# An antibody Fv against a Verrucomicrobiota response regulator

A glycine in a short loop between helices marked this site, its backbone unshielded by any side chain. The target was a DNA-binding response regulator from a Verrucomicrobiota bacterium, possibly a single domain of it, and the binder was an antibody Fv. All structures and binding outcomes described here were predicted by computer, not measured.

Target sequence: MCAQAMKAGAVDFLPKPVRSKKLFDCVERALTRSTEQRRHAAEKNTARRLLDLITPREFEVMQLLITGMLNKQVGGALGITEKTVKCHRGHLMQKLGVTSVAELIGLVRKAQVPPPVRSPTKVA

Starting Fv: VH: EVKLEESGAELVRPGASVTLSCAASGYTLTSFQIHWVKQPPVGGLEWIGTLDPENGDTAYNQNFKGRATLTADKSSSTAYMELRSLTSEDSAVYYCTRARIYYRGGYFVEVMLYWGQGTSVTVSS VL: DIQMTQSPSSLSASLGGKVTITCQSSQDIRKFLGWYQHKPGKGPRLLIHYTSTLQPDIPSRFSGSGSGRDYSFSISNLEPEDTATYYCLQNYSDSWTFGAGTKLELK

Here is the predicted structure of the unmutated complex.
Amino acid sequence: MCAQAMKAGAVDFLPKPVRSKKLFDCVERALTRSTEQRRHAAEKNTARRLLDLITPREFEVMQLLITGMLNKQVGGALGITEKTVKCHRGHLMQKLGVTSVAELIGLVRKAQVPPPVRSPTKVA
Amino acid sequence: EVKLEESGAELVRPGASVTLSCAASGYTLTSFQIHWVKQPPVGGLEWIGTLDPENGDTAYNQNFKGRATLTADKSSSTAYMELRSLTSEDSAVYYCTRARIYYRGGYFVEVMLYWGQGTSVTVSS
Amino acid sequence: DIQMTQSPSSLSASLGGKVTITCQSSQDIRKFLGWYQHKPGKGPRLLIHYTSTLQPDIPSRFSGSGSGRDYSFSISNLEPEDTATYYCLQNYSDSWTFGAGTKLELK
Repeated sequence: MCAQAMKAGAVDFLPKPVRSKKLFDCVERALTRSTEQRRHAAEKNTARRLLDLITPREFEVMQLLITGMLNKQVGGALGITEKTVKCHRGHLMQKLGVTSVAELIGLVRKAQVPPPVRSPTKVA
Repeated sequence: EVKLEESGAELVRPGASVTLSCAASGYTLTSFQIHWVKQPPVGGLEWIGTLDPENGDTAYNQNFKGRATLTADKSSSTAYMELRSLTSEDSAVYYCTRARIYYRGGYFVEVMLYWGQGTSVTVSS
Repeated sequence: DIQMTQSPSSLSASLGGKVTITCQSSQDIRKFLGWYQHKPGKGPRLLIHYTSTLQPDIPSRFSGSGSGRDYSFSISNLEPEDTATYYCLQNYSDSWTFGAGTKLELK
């Protein structure tokens, strides 16, 4: 509705007189959208600032965890032990303020970080 | 270890200003917001405001807006609160506290997790 | 500003018992509520964030619940170290608000 009024631009497309209630409702909707856009940008910034707290190795572990890999699979992919993966997982989860992989996925989505490309599984 | 060391006790006259300091160590000052909280001798805790040390953004309790100014010096890793036009009602212990952010239920939740030891301010004639 | 009404203002309870403290906000705060413990001579201590999530070092005998405008906090199996003043805090709006506090005394 606001876009329609703005598209008209000139008086030719708007009925005369413009009703006060309709204009007021249009302004209210525009203000709500602007507030939501600012909230979205703030969430992206918050998520990205949190991600800056983790080490490069913790970031690699995170990216594999969010694809659904088990700790042992993550270890195999990175050439480290399952114990070391659990340590990195614990540290990154604590730094990011999440308690589950589901919350981790949600946080990464808010940061708008591109998803990793899954590696093919090797057959022994 | 996160540590917040606050400045020492202050004795000031009504109408004056005071600047309290909060020296941060064990983390990078700009990574988290700093909040300030008042503990009066009678009554409960009162949130004063918050500062984002990265960009200088602030928010204040309406009771302190116009009288309190929150700042930080990145080079000394120190946050400051200036409180102006002091009255006897400003006599209190003042805490700085560092934020922590959690992600719960699809939302970012900011809390006050690490606390300084408090600075006593006494306003007397 | 969002007002927080905390009840009761004081409590006296027996060791091993249970107490419940409530907070009501003037508007929906979407579970953005924390509980803080404050002892004389020390800075406040965060116990619970987001209504019900315990901080890592806090015993499970502490609990929180609520939604909308109505929130509660309970301590079961009361111990002598639980003597303190307890505060709710809404962190939903840009201006945060503590409840007035509840002073807990153990017999």

Residues are numbered sequentially along each chain, not by an antibody scheme. Each round applied its swaps to the running best, initially the starting Fv, and was compared with it.

## The CDR-H3 aromatics and their neighbours

Round 1 put valine in place of heavy Thr30, which made a backbone hydrogen bond to target Arg49, and tryptophan in place of heavy Phe108, which lay against target Glu43, Thr46, Ala47, Leu50, Leu107 and Lys110. Predicted affinity fell sharply. No reliable binding arrangement emerged; the larger ring may not have fitted, though either swap could have been responsible.

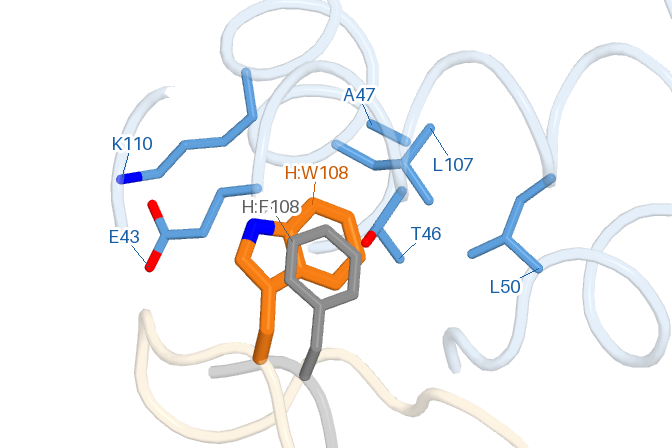
Tryptophan (orange) in place of heavy Phe108 (gray), with target Glu43, Thr46, Ala47, Leu50, Leu107 and Lys110 in blue. Only one of the repeated predictions is pictured each time, with dashes for its possible hydrogen bonds; the text counts only contacts that most of the models share.

Round 2 placed valine at the same heavy Phe108 and phenylalanine at heavy Arg104, the salt-bridge partner of target Glu103. The pair was expected to hurt badly. The Fv docked differently: Phe104 found no lasting partner, while Val108 touched target Glu43 and Lys110 and made a backbone hydrogen bond to Arg39. Losing both a charge pair and a broad ring probably undermined the original pose.

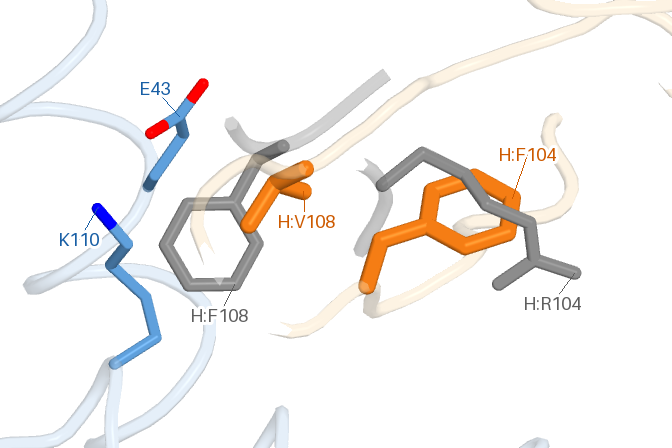
Valine at heavy 108 and phenylalanine at heavy 104 with target Glu43 and Lys110, the old binder laid onto the new pose.

In round 3, isoleucine stood in place of heavy Tyr102, which rested on target Gly97. Predicted affinity dropped steeply, and the Fv could not be placed with confidence. A flat ring may cover glycine's bare backbone better than a branched side chain.

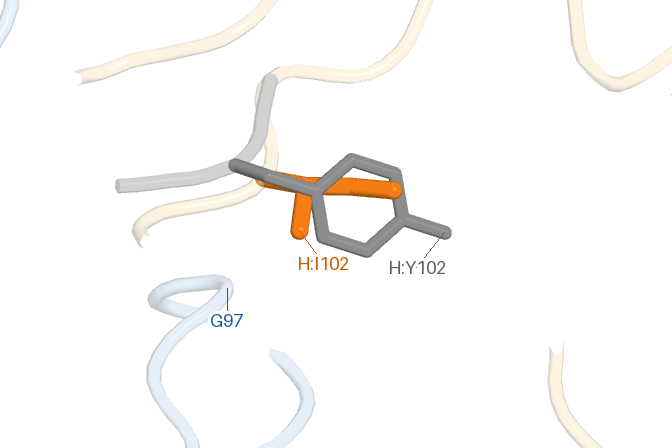
Isoleucine in place of heavy Tyr102 beside target Gly97, laid onto the earlier pose.

Round 4 introduced leucine for heavy Ile101, proline for heavy Tyr103 and methionine for heavy Arg104. Ile101 had touched target Thr46 and Leu50, and Arg104 had paired with Glu103. Tyr103 had bonded backbone to backbone with target Gly97 and nestled among Val98, Glu103, Gly106, Leu107 and Lys110. The set was expected to hurt greatly, and it gave no dependable pose. Proline lacks a backbone NH and might have broken the Gly97 bond, but its effect was not isolated.

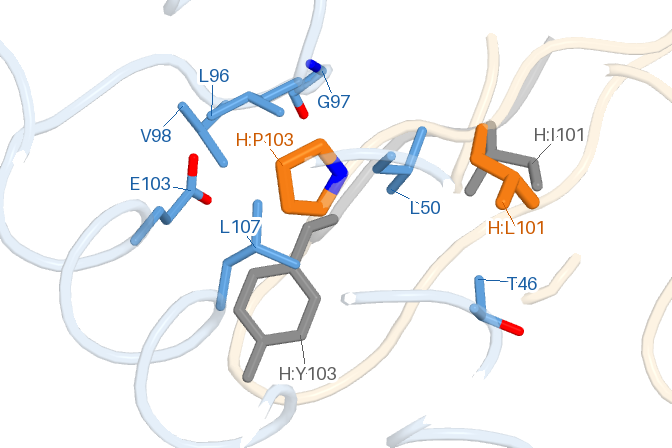
Proline at heavy 103 and leucine at heavy 101, laid onto the earlier pose, with target Thr46, Leu50, Leu96, Gly97, Val98, Glu103 and Leu107.

## The base of CDR-H3 and CDR-H1

Round 5 tried histidine in place of heavy Arg100, which hydrogen-bonded to the backbone of target Gln94. Predicted affinity plunged, and the docking became uncertain. Histidine, shorter and mostly uncharged, probably served that backbone poorly.

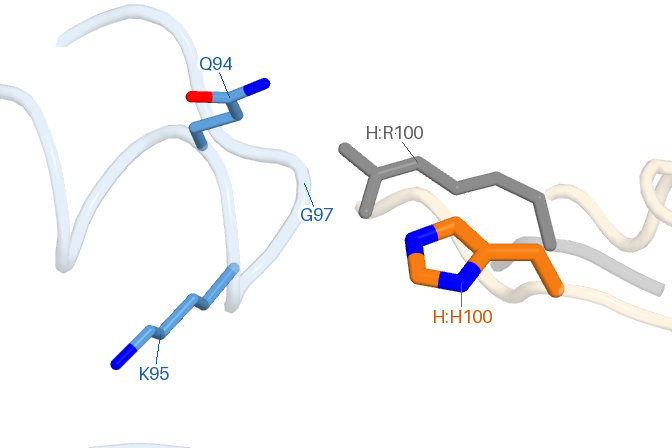
Histidine in place of heavy Arg100, with target Gln94, Lys95 and Gly97.

Round 6 gave glutamine to the same Gln94 partner, heavy Arg100. This too was expected to hurt severely, and no convincing complex formed. Glutamine can donate hydrogen bonds, so the missing ingredient was probably charge or reach.

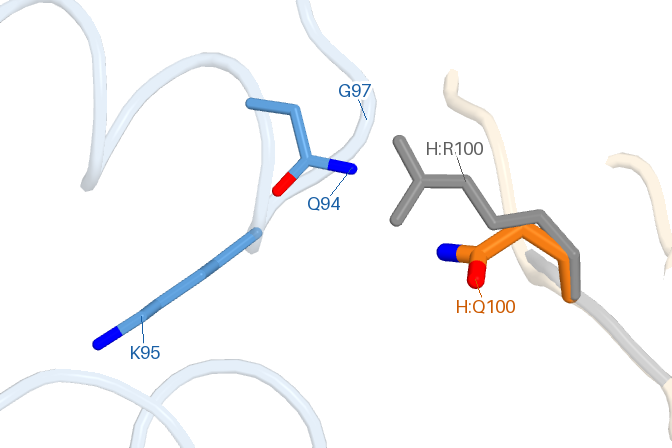
Glutamine in place of heavy Arg100, laid onto the earlier pose, with target Gln94, Lys95 and Gly97.

Round 7 combined isoleucine in place of heavy Ser31, which grazed target Arg49 and Leu53, with leucine in place of heavy Tyr103 at the Gly97 loop. Predicted affinity fell. Ile31 settled against both its neighbours, and Leu103 kept the Gly97 bond but missed target Gly106. Heavy Phe32, Glu54 and Gly106 gained contacts, while heavy Thr30 lost its bond to Arg49. The added packing perhaps failed to repay the loss of the ring.

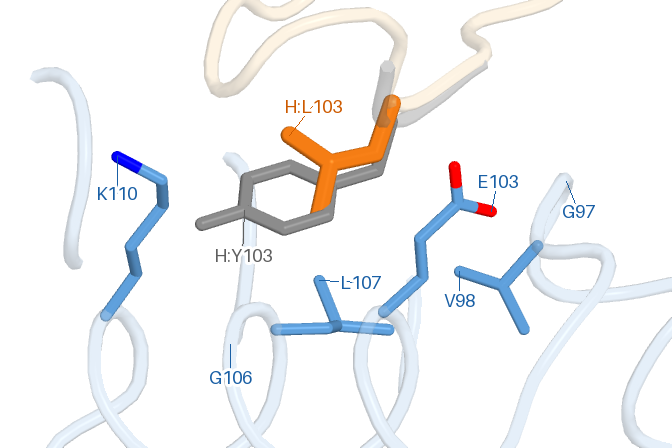
Leucine in place of heavy Tyr103, with target Gly97, Val98, Glu103, Gly106, Leu107 and Lys110.

Round 8 used isoleucine for heavy Ala99 and proline for light Ser95, neither of which had a steady hold on the target. The swaps were expected to hurt. The new residues made no lasting contact either, yet the pose shifted and heavy Thr30 let go of target Arg49, suggesting altered loop shapes.

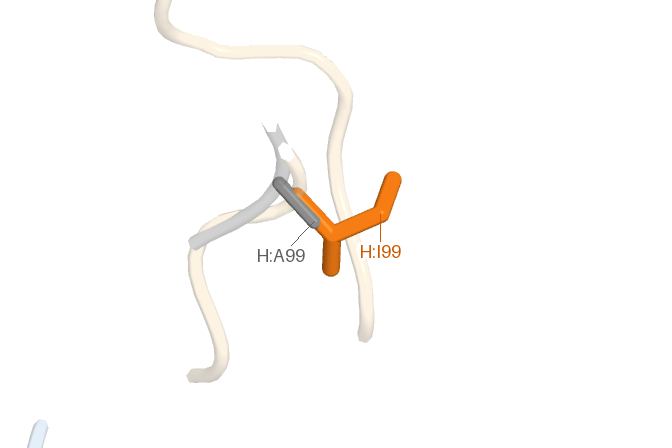
Isoleucine in place of heavy Ala99, with no target residue near enough to draw.

Round 9 put lysine in place of heavy Arg100, the donor to the target's Gln94 backbone. Predicted affinity rose, and this became the running best. Lys100 bonded to the backbones of both Gln94 and Lys95. These residues end a helix, where free carbonyls attract positive charge, which may explain why lysine and arginine suited the position better than histidine or glutamine.

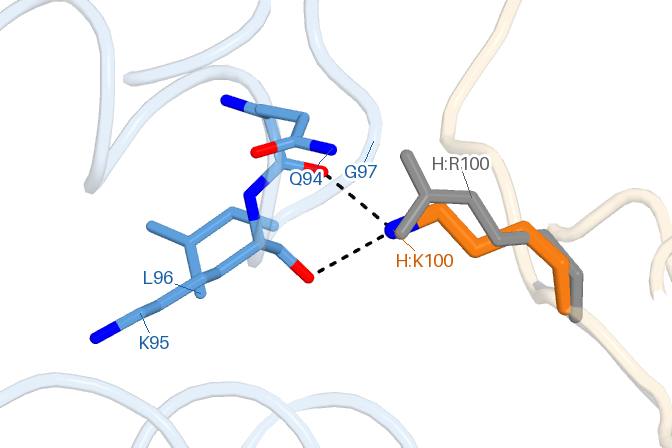
Lysine in place of heavy Arg100, with target Gln94, Lys95, Leu96 and Gly97.

Round 10 brought proline in place of heavy Gln33 and arginine in place of heavy Tyr107; both old residues lacked stable target contacts. The pair was expected to help and was carried forward. Neither newcomer engaged the target steadily, but heavy Arg104 now lay against target Thr99, while heavy Lys100 lost its Lys95 bond. These contacts did not clearly explain the gain.

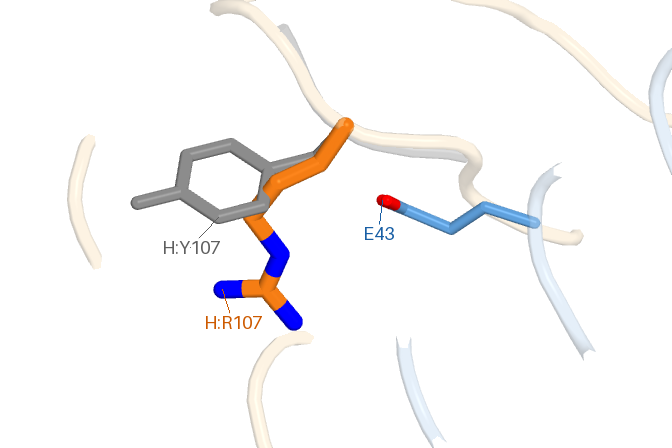
Arginine in place of heavy Tyr107, with target Glu43.

## The tip of CDR-H3 and the light-chain loops

Round 11 set phenylalanine in place of heavy Tyr103, at the Gly97 loop, and leucine in place of heavy Phe108, which spanned the target's Thr46 and Leu107 helices. Predicted affinity fell a long way. Phe103 kept the Gly97 bond but lost target Val98. Leu108 made a backbone bond to target Glu43 but no longer reached Leu50, Leu107 or Lys110, suggesting it was too small to bridge the helices. The heavy Thr30 bond to Arg49 and the heavy Arg104 contact with Thr99 also disappeared.

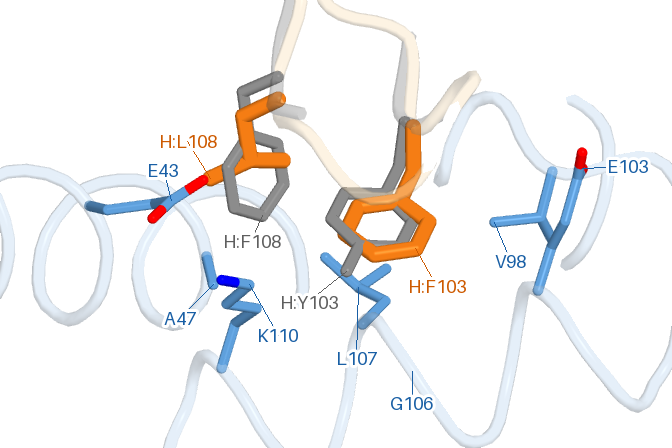
Phenylalanine at heavy 103 and leucine at heavy 108, with target Glu43, Ala47, Val98, Glu103, Gly106, Leu107 and Lys110.

In round 12, asparagine replaced heavy Tyr103, with its Gly97 bond and surrounding packing, and glutamine replaced heavy Gly106, which brushed target Lys110. A large fall in predicted affinity followed. The Fv moved to another pose, with Asn103 disengaged and Gln106 touching target Phe59 and bonding to the backbones of Leu51 and Ile54. A small polar residue probably could not fill the space the ring had occupied.

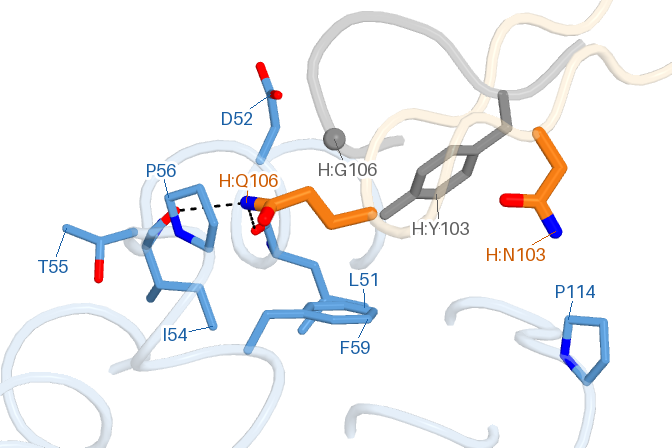
Asparagine at heavy 103 and glutamine at heavy 106, the old binder laid onto the new pose, with target residues including Leu51, Ile54 and Phe59.

Round 13 placed aspartate at heavy Lys100, the partner of target Gln94, and serine at the helix-bridging heavy Phe108. This was expected to hurt heavily. No trustworthy pose remained, plausibly because a negative charge would repel backbone carbonyls and serine offers little nonpolar surface.

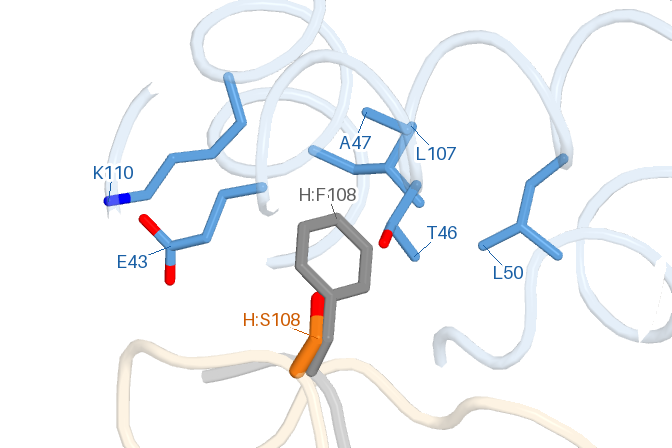
Serine in place of heavy Phe108, laid onto the earlier pose, with target Glu43, Thr46, Ala47, Leu50, Leu107 and Lys110.

Round 14 paired phenylalanine in place of heavy Tyr103, at the Gly97 loop, with serine in place of light Arg30, which had no steady target partner. Predicted affinity was essentially unchanged, and the running best stood. Phe103 kept all but the Val98 contact, and Ser30 remained unengaged. The tyrosine hydroxyl thus seemed dispensable, pointing to Leu108 as the likelier problem in round 11.

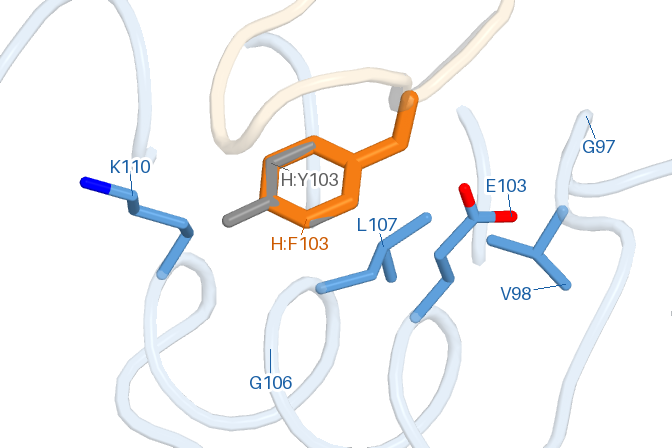
Phenylalanine in place of heavy Tyr103, with target Gly97, Val98, Glu103, Gly106, Leu107 and Lys110.

Round 15 put methionine in place of heavy Arg104, which touched target Thr99 and paired with Glu103, and isoleucine in place of heavy Gly105, which skimmed Glu103. Predicted affinity declined steeply. Both new residues merely grazed Glu103, the pose shifted, and heavy Phe108 parted from target Lys110. The lost salt bridge, a less flexible loop, or both could have been the cause.

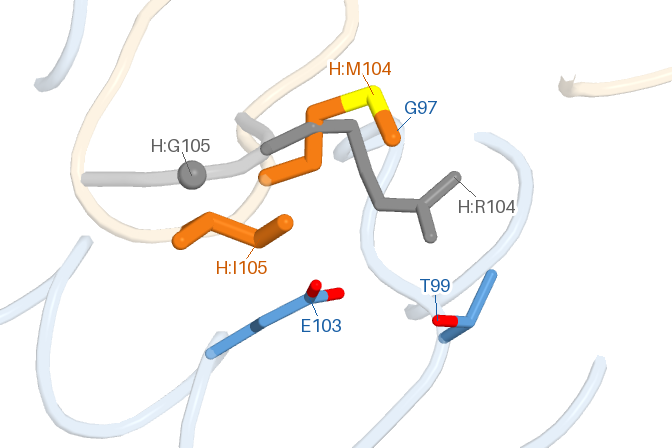
Methionine at heavy 104 and isoleucine at heavy 105, with target Gly97, Thr99 and Glu103.

Round 16 repeated phenylalanine for heavy Tyr103, at the Gly97 loop, and serine for light Arg30, adding asparagine for light Thr53; neither light residue had held the target. Predicted affinity rose, and all three swaps entered the running best. Phe103 retained the tyrosine's contacts, including Val98. Heavy Arg104 traded target Thr99 for a bond to the Gly97 backbone, and heavy Arg107 came near the like-charged target Arg39. Only Asn53 distinguished this design from round 14, but it made no steady contact, so any benefit was presumably indirect.

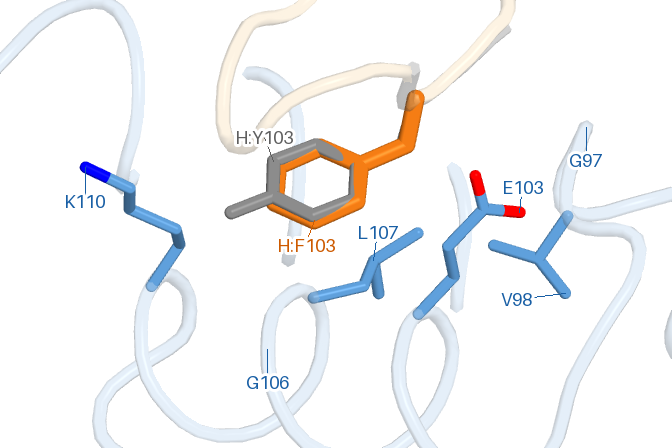
Phenylalanine in place of heavy Tyr103, with target Gly97, Val98, Glu103, Gly106, Leu107 and Lys110.

Round 17 tried tryptophan in place of heavy Phe103, at the Gly97 loop, and asparagine in place of the helix-bridging heavy Phe108. These swaps were expected to hurt greatly. In a different pose, Trp103 bonded to target Asp52 and the Arg48 backbone and lay against Leu51, Phe59 and Val113, while Asn108 only brushed Pro114 and Val117. Changing both rings probably spoiled the fit to the original site.

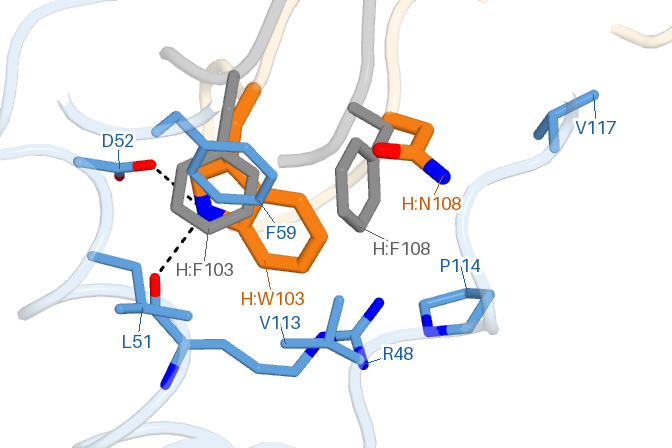
Tryptophan at heavy 103 and asparagine at heavy 108, the old binder laid onto the new pose, with target Arg48, Leu51, Asp52, Phe59, Val113, Pro114 and Val117.

## The whole interface

The round 16 design was the best overall, with a confidently modelled interface and predicted affinity far above the start. It carried heavy Pro33, Lys100, Phe103 and Arg107, and light Ser30 and Asn53.

Final Fv: VH: EVKLEESGAELVRPGASVTLSCAASGYTLTSFPIHWVKQPPVGGLEWIGTLDPENGDTAYNQNFKGRATLTADKSSSTAYMELRSLTSEDSAVYYCTRAKIYFRGGRFVEVMLYWGQGTSVTVSS VL: DIQMTQSPSSLSASLGGKVTITCQSSQDISKFLGWYQHKPGKGPRLLIHYTSNLQPDIPSRFSGSGSGRDYSFSISNLEPEDTATYYCLQNYSDSWTFGAGTKLELK

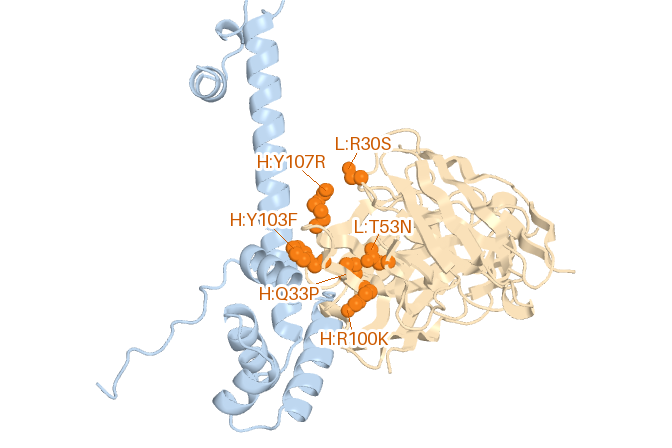
The final complex, with the target pale blue, the binder pale orange and side chains differing from the start as orange spheres.

The predictions favored an interface led by CDR-H3. Heavy 100 preferred a long, positive side chain, best of all lysine, facing the target's Gln94 backbone. Heavy 102 preferred tyrosine to isoleucine over target Gly97. At heavy 103, phenylalanine or tyrosine covered the patch around target Gly106 and Leu107 while the backbone bonded to Gly97. Arginine at heavy 104, paired with target Glu103, and phenylalanine at heavy 108, bridging target Leu50 and Leu107, were never improved upon, although every replacement came with other swaps. Heavy Ile101 covered target Thr46 and Leu50, heavy Phe32 met Leu53, and heavy Thr30, Asp52 and Glu54 held Arg49.

The predictions argued against removing the positive charge at heavy 100 or 104, giving up the ring at 102, and using tryptophan or non-aromatic residues at 103 or 108. Swaps without direct contacts accompanied both rises and falls in predicted affinity, so they should not be assumed neutral.